Client: The target is phospholipase C from Eubacteriales: MGPTSWNAVKLFLAAGTPIQKLVSGKGDTHLFCTNQALLILKNDGALPYARNISDYIEFLNKGVLWADKGWKNFSHYFDPVVNQGLGPWPDARVEFDNFFNKALIHWERGDKGRYYFYLGAALHLIQDLCVPHHAKGAAFSGHKEYENWVLNNYNNFVVETGGIYNKFLTPSDWLLFNARLSRCYFPYVSNIGTVSSYRLATSVLLPLAQRSTAGFLKFAIDFTRKHANK

The starting binder is: SNAEELMALLKRLAAVQQKLNDVQDEPDYERLMSGSDDDDEGMDDSTREEIAKLKSEISEIMKKIAKVVARMKKEMKKKKKKQ

Modelled complex:
């Protein structure tokens, strides 16, 4: 465990911040990105993928929301510069791999419901890493404020095409790509951010969340089918 | 030191939380998909007991963390006053 990671945790806890401030319940924003990804797939000509996902949308959406239940959100952080999550908790890469591997196991058992449920939980992490606070390991410093602003404004950042397809071969690379890009926008959405800087960052980051969701879902189905035909 | 004690408590908290997650994943799925009104409906007694034990352990660790944080806040005030 690196000293910088422990120092950040000590400052975080020493500021007297209640543990509940670490819990981020941005369910509607996550569902928005997931539903927009279905529309993006359809408009991009990937209709068979959109239809397949639509058949299991209840499972996918419940998995997306369930990923924040209880203490899971402590593992939703990963800073790609220092290669660390939040203190002693597993980082978002570890959490993503756990959920994605569970999805694969249930697919091989013929349980598509559980497949899409755990796929939704894994997807939640790709979306979280579009939030600069998650990519900086910064559970505070404007985190709640920015996510609340997005919750009230996401309809202003709709995209309907342009999924990020065929970009990566490894499932977790989708998470890493988002973390590297979103991290650059932390100053715009930190505790010194303004509505103007929020809007500027979100004009990049929320389209990224929608488009990377579409790309990952298509990739995940292809990846699963390829590896499940053993 | 207070910092060392805090780090040990946080490591234990994370470990217990991971155990709780591992035990709860499938019961959570079953409840969410079935539409059950009862969080514990259909859960066997040994799983229910393990979840209760883990939740109790988390609560005790959180109490210890709060005490250590309170002591660390007093130390910070003393250092600031001496500067």

Consultant: Every structure and binding outcome here is a computed prediction, not a measurement.

Client: Should I expect L6N/Y29F/M72F to boost binding?

Consultant: No, expect a decline. Binder F29 keeps the tyrosine's neighbours, target F59, G113, R114 and F117. Binder N6 grazes target A8 and V9, and binder F72 meets target W6, where neither had a steady contact before. These contacts don't explain the loss, and no one substitution can be blamed.

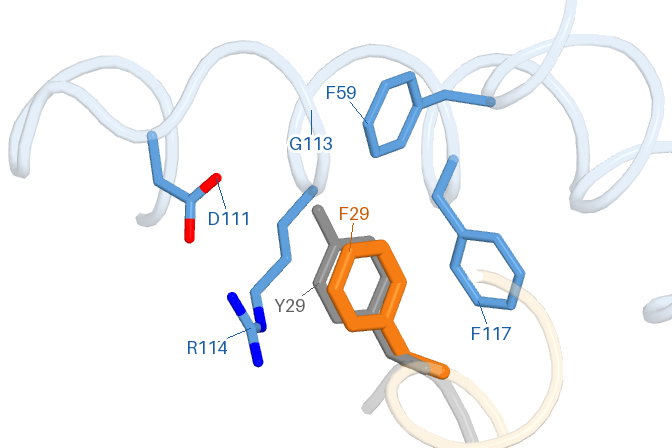
Y29F beside target F59, R114 and F117, with the old side chain gray, the new one orange and target residues blue. Only one of the repeated predictions is pictured each time, with dashes for its possible hydrogen bonds; a bond that most other predictions lack is treated as absent in the text.

Client: Is Y29M alone predicted to be favourable for binding?

Consultant: No, it is predicted to be strongly unfavourable. The methionine still meets target F59, R114 and F117 but loses G113, and the binder shifts. Despite some new contacts, binder E26 loses its salt bridge to target R114, and binder D28 its hydrogen bond to target W66. A flexible chain may anchor this spot less well than the ring.

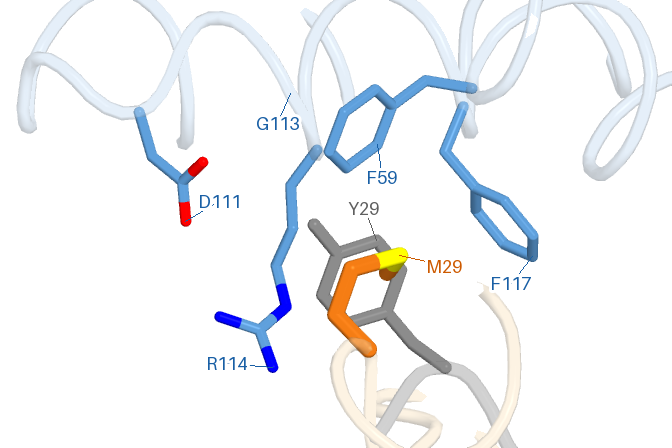
Y29M with target F59, G113, R114 and F117.

Client: Does L10I strengthen the binder's modelled hold on the target?

Consultant: No, predicted binding gets weaker. Like the leucine, binder I10 rests on target P88 and W89, and it adds A8 and F12. The extra contacts don't account for a decline; perhaps branching next to the backbone suits this first-helix position less well.

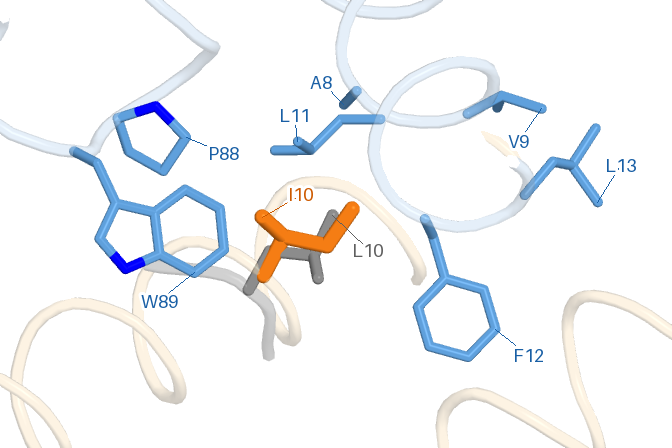
L10I among target A8, F12, P88 and W89.

Client: Is K73R a predicted gain-of-affinity substitution?

Consultant: No, computed affinity is about unchanged. In the binder's second helix, the lysine only brushes target A15 and G16. The arginine lies against target L13 and hydrogen-bonds to its backbone, apparently to little benefit. The starting design remains the running best.

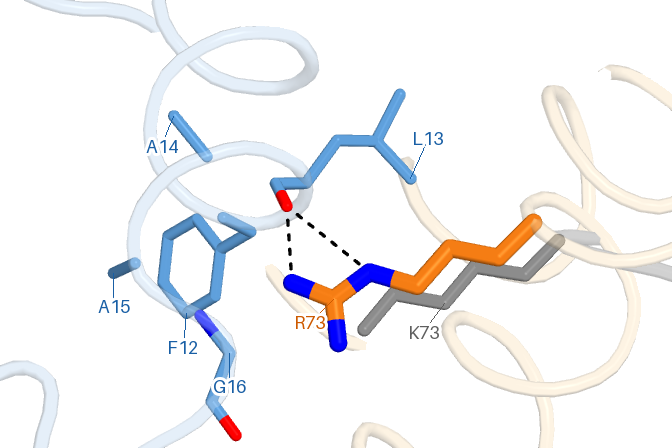
K73R near target L13, A15 and G16.

Client: How does D28E/Y29I/M33F change predicted affinity?

Consultant: It probably raises it, and this becomes the running best. Binder E28 keeps the aspartate's hydrogen bond to target W66 and salt bridge to K69, and now also lies along that lysine. Binder I29 leaves target F59 and G113 for W66 and Y118, retaining R114 and F117. Binder F33 gives up the methionine's contact with target K62 and covers F59, G113, R114 and F117, just the set binder Y29 used to cover. Meanwhile binder D25 switches its salt bridge from target K102 to K72.

My inference is that a ring still fills that largely hydrophobic patch while the isoleucine extends the packing, though the three substitutions share the credit.

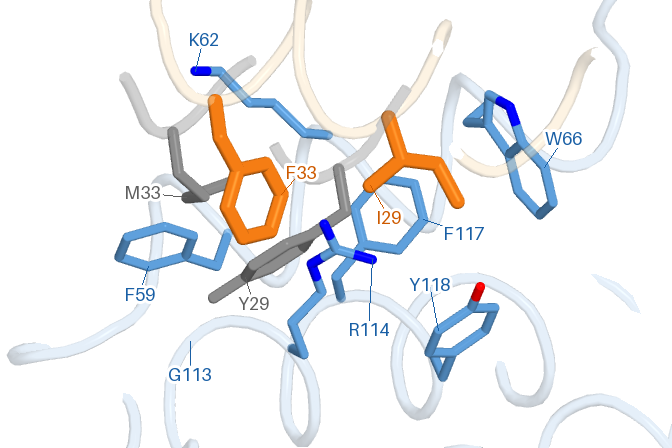
Y29I/M33F with target F59, W66, R114, F117 and Y118.

Client: Should I expect D25E on top of that to boost binding?

Consultant: Yes, a boost is likely. Binder D25 touches target W66 and pairs with K72. The glutamate keeps W66, pairs with K102, and both contacts and hydrogen-bonds to Y118, so its extra carbon seems to provide useful reach. Binder E28 takes over target K72, although binder E30 loses its salt bridge to target R114 and binder I29 slips off target W66. D25E joins the running best.

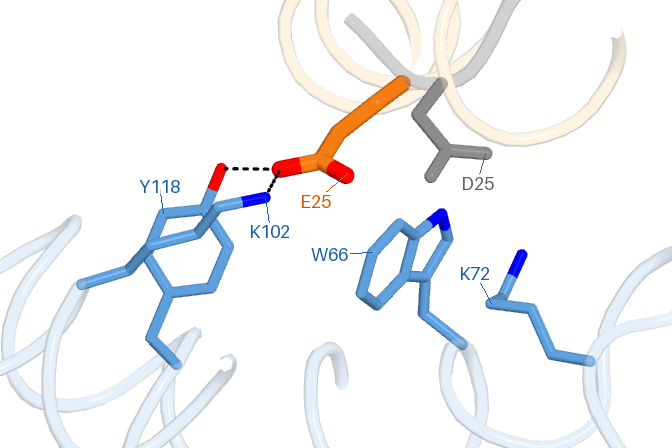
D25E among target W66, K72, K102 and Y118.

Client: Could you say whether I65V is favourable for predicted binding?

Consultant: It looks neutral. Binder I65, in the second helix, scarcely reaches target I19, and the smaller valine meets target F12 instead. Trading one minor hydrophobic contact for another seems to matter little, and I65 stays.

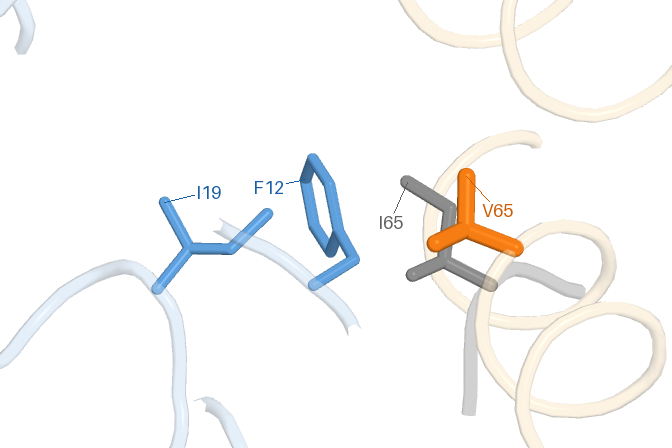
I65V near target F12 and I19.

Client: Does E28S strengthen the modelled hold?

Consultant: No, predicted binding gets much weaker, and no reliable bound arrangement emerges. Binder E28 hydrogen-bonds to target W66, lies along K69 and forms a salt bridge with K72. Serine is short and uncharged, so it plausibly cannot supply that network between two lysines.

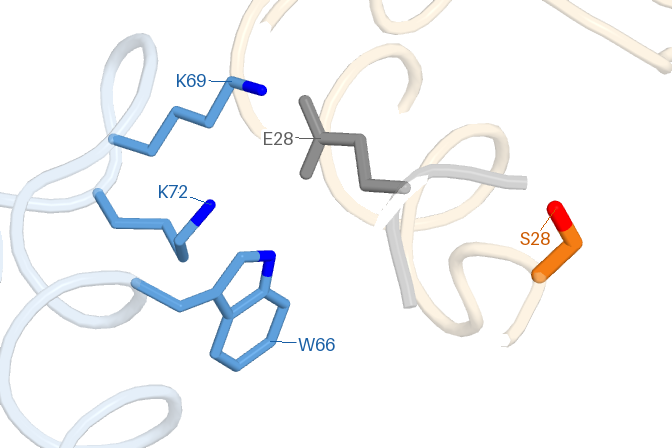
E28S laid onto the earlier design's pose, with target W66, K69 and K72.

Client: Is L10I/Q17Y/F33H predicted to gain affinity?

Consultant: No, it sharply reduces computed affinity, and the binder's placement is too uncertain to read new contacts. In the running best, binder L10 touches target P88, binder Q17 meets target W71 and hydrogen-bonds to W89, and binder F33 covers the patch around target F59 and F117. Tyrosine may not reproduce that bond, and histidine is more polar than phenylalanine. L10I also fares worse alone, but I can't apportion the loss.

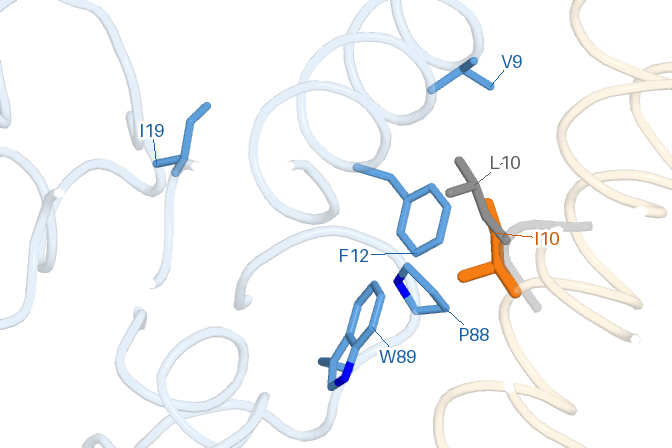
L10I with target F12, P88 and W89.

Client: How does L32T change predicted affinity?

Consultant: It probably lowers it. The backbone hydrogen bond to target K62 survives, but the threonine rests only on that lysine, whereas the leucine lies against target W66 and F117. Binder I29 also loses target R114, and binder F33 loses target G113. A short, polar side chain seems unable to bridge the two aromatic rings.

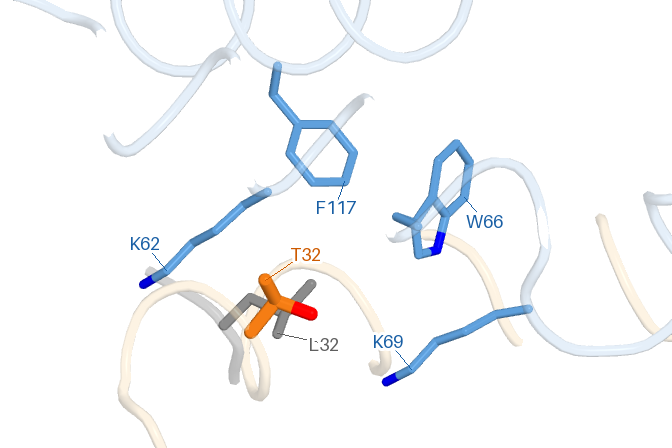
L32T beside target K62, W66 and F117.

Client: Should I expect N21D to boost binding?

Consultant: No, expect essentially no change. Binder N21 just skims target W71 and K72. The aspartate hydrogen-bonds to the backbone of both and touches W71, while binder M62 loses target Q20. The cost of pulling a charged group away from water may offset the new bonds, and N21 stays.

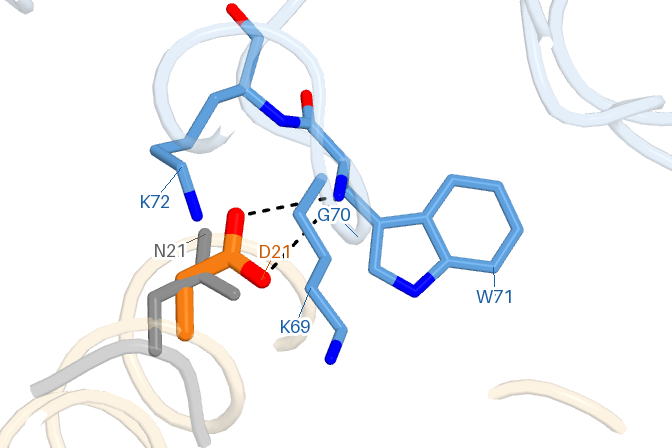
N21D next to target W71 and K72.

Client: Would L6F be favourable for binding in the predictions?

Consultant: It is predicted to be neither favourable nor harmful. Leucine and phenylalanine both rest on target V9, so the ring finds no new partner. Binder L10 gains target W89 and binder M62 loses target Q20. The running best keeps L6.

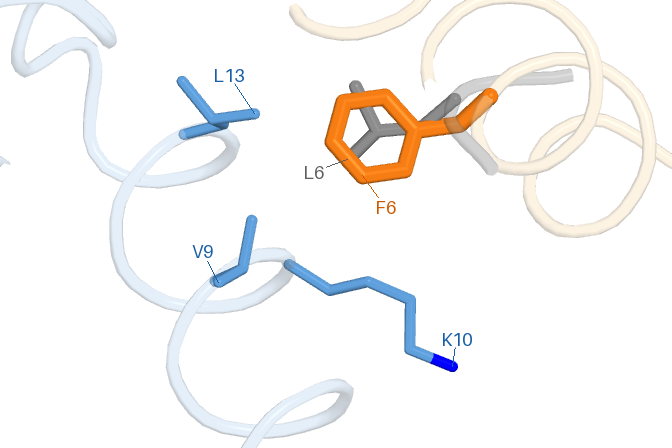
L6F near target V9, K10 and L13.

Client: Does K11R/E25S/L32M strengthen the modelled hold?

Consultant: No, predicted binding gets weaker. Binder R11 makes fuller contact with target P88 than the lysine, and binder M32 retains the leucine's partners. Binder S25 keeps target W66 but loses the K102 salt bridge and both interactions with Y118. That is the likeliest cause, though this step doesn't isolate it.

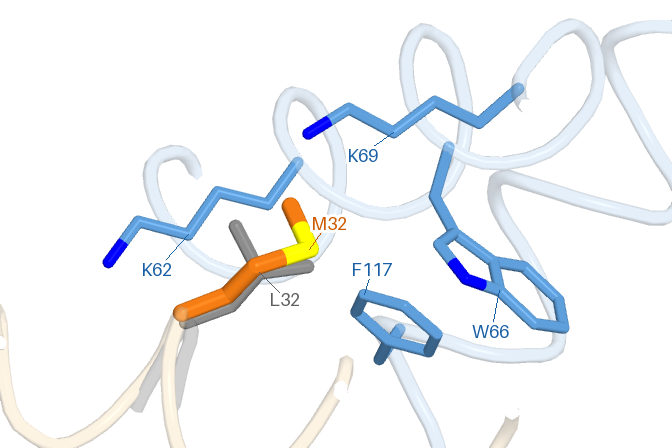
L32M with target K62, W66 and F117.

Client: Is M7Y/E25V/L32W a predicted gain in affinity?

Consultant: No, computed affinity falls steeply. Binder Y7 adds target M1 and P88 to its W6 contact. Binder V25 touches target W66 and F117 but cannot make the glutamate's bonds to K102 and Y118, although binder D22 picks up that lysine. Binder W32 meets only target K62, perhaps being too bulky for the leucine's place. Further along the helix, binder L13 and Q17 lose packing against target W89, and binder A14 against target P88. The disruption is widespread, and any of the three may contribute.

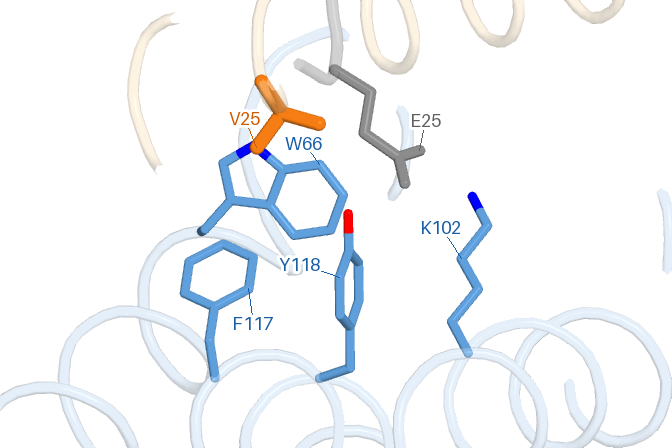
E25V among target W66, K102, F117 and Y118.

Client: How does E28D/R31A/F33M change predicted affinity?

Consultant: It probably lowers it a great deal, and the binder shifts. Binder A31 removes a positive charge near target K69 but makes no lasting contact. Binder D28 loses all the glutamate's partners, binder M33 trades target G113, R114 and F117 for E58 and K62, and binder E25 loses target W66, K102 and Y118. D28 and M33 both make contacts in the starting design, alongside binder Y29, so context probably matters: with I29, reverting position 33 leaves the patch without a ring.

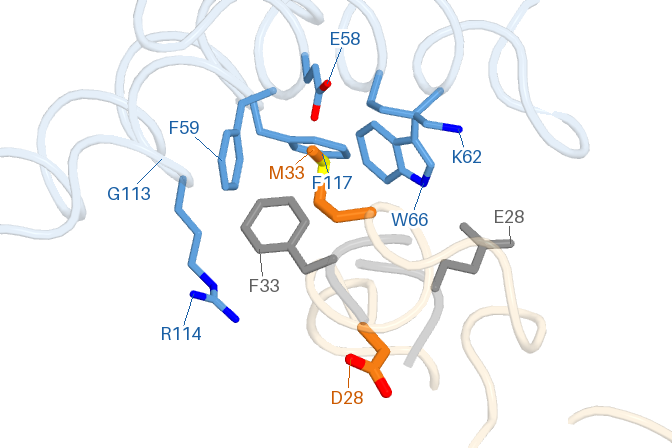
F33M/E28D with target F59, K62, W66 and F117.

Client: Which design comes out best overall?

Consultant: The one carrying D25E/D28E/Y29I/M33F, with a confidently modelled interface and better predicted binding than the start: SNAEELMALLKRLAAVQQKLNDVQEEPEIERLFSGSDDDDEGMDDSTREEIAKLKSEISEIMKKIAKVVARMKKEMKKKKKKQ

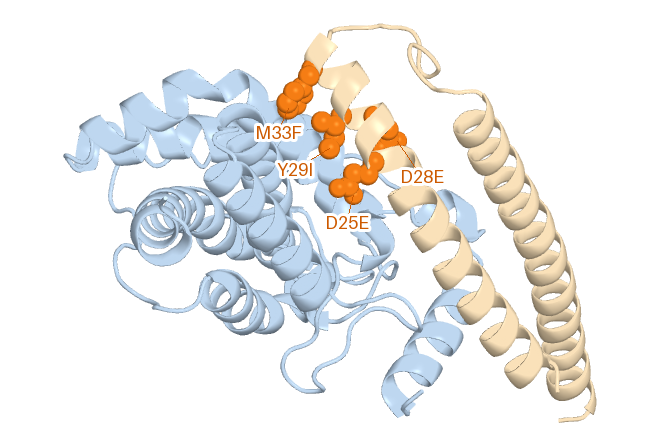
The whole final complex, target pale blue and binder pale orange, with side chains that differ from the start as orange spheres.

Client: What does this target want from a binder?

Consultant: The predictions favour a first helix that combines hydrophobic packing with long acidic side chains. Binder E25 reaches target K102 and Y118, and binder E28 engages target W66, K69 and K72. Binder F33 supplies a ring against target F59 and F117, with binder I29 beside it and binder L32 spanning target W66 and F117. Binder L10, L13, A14 and Q17 meet the target surface formed by W71, P88 and W89, while second-helix I58, M62 and V69 add hydrophobic contacts.

The predictions argue against serine at binder position 28, threonine at 32 and isoleucine at 10. Less directly, they disfavour losing the acid at 25 or having no ring at either 29 or 33. L6F, N21D, I65V and K73R make little predicted difference, so an added contact is not in itself a reason to keep a substitution.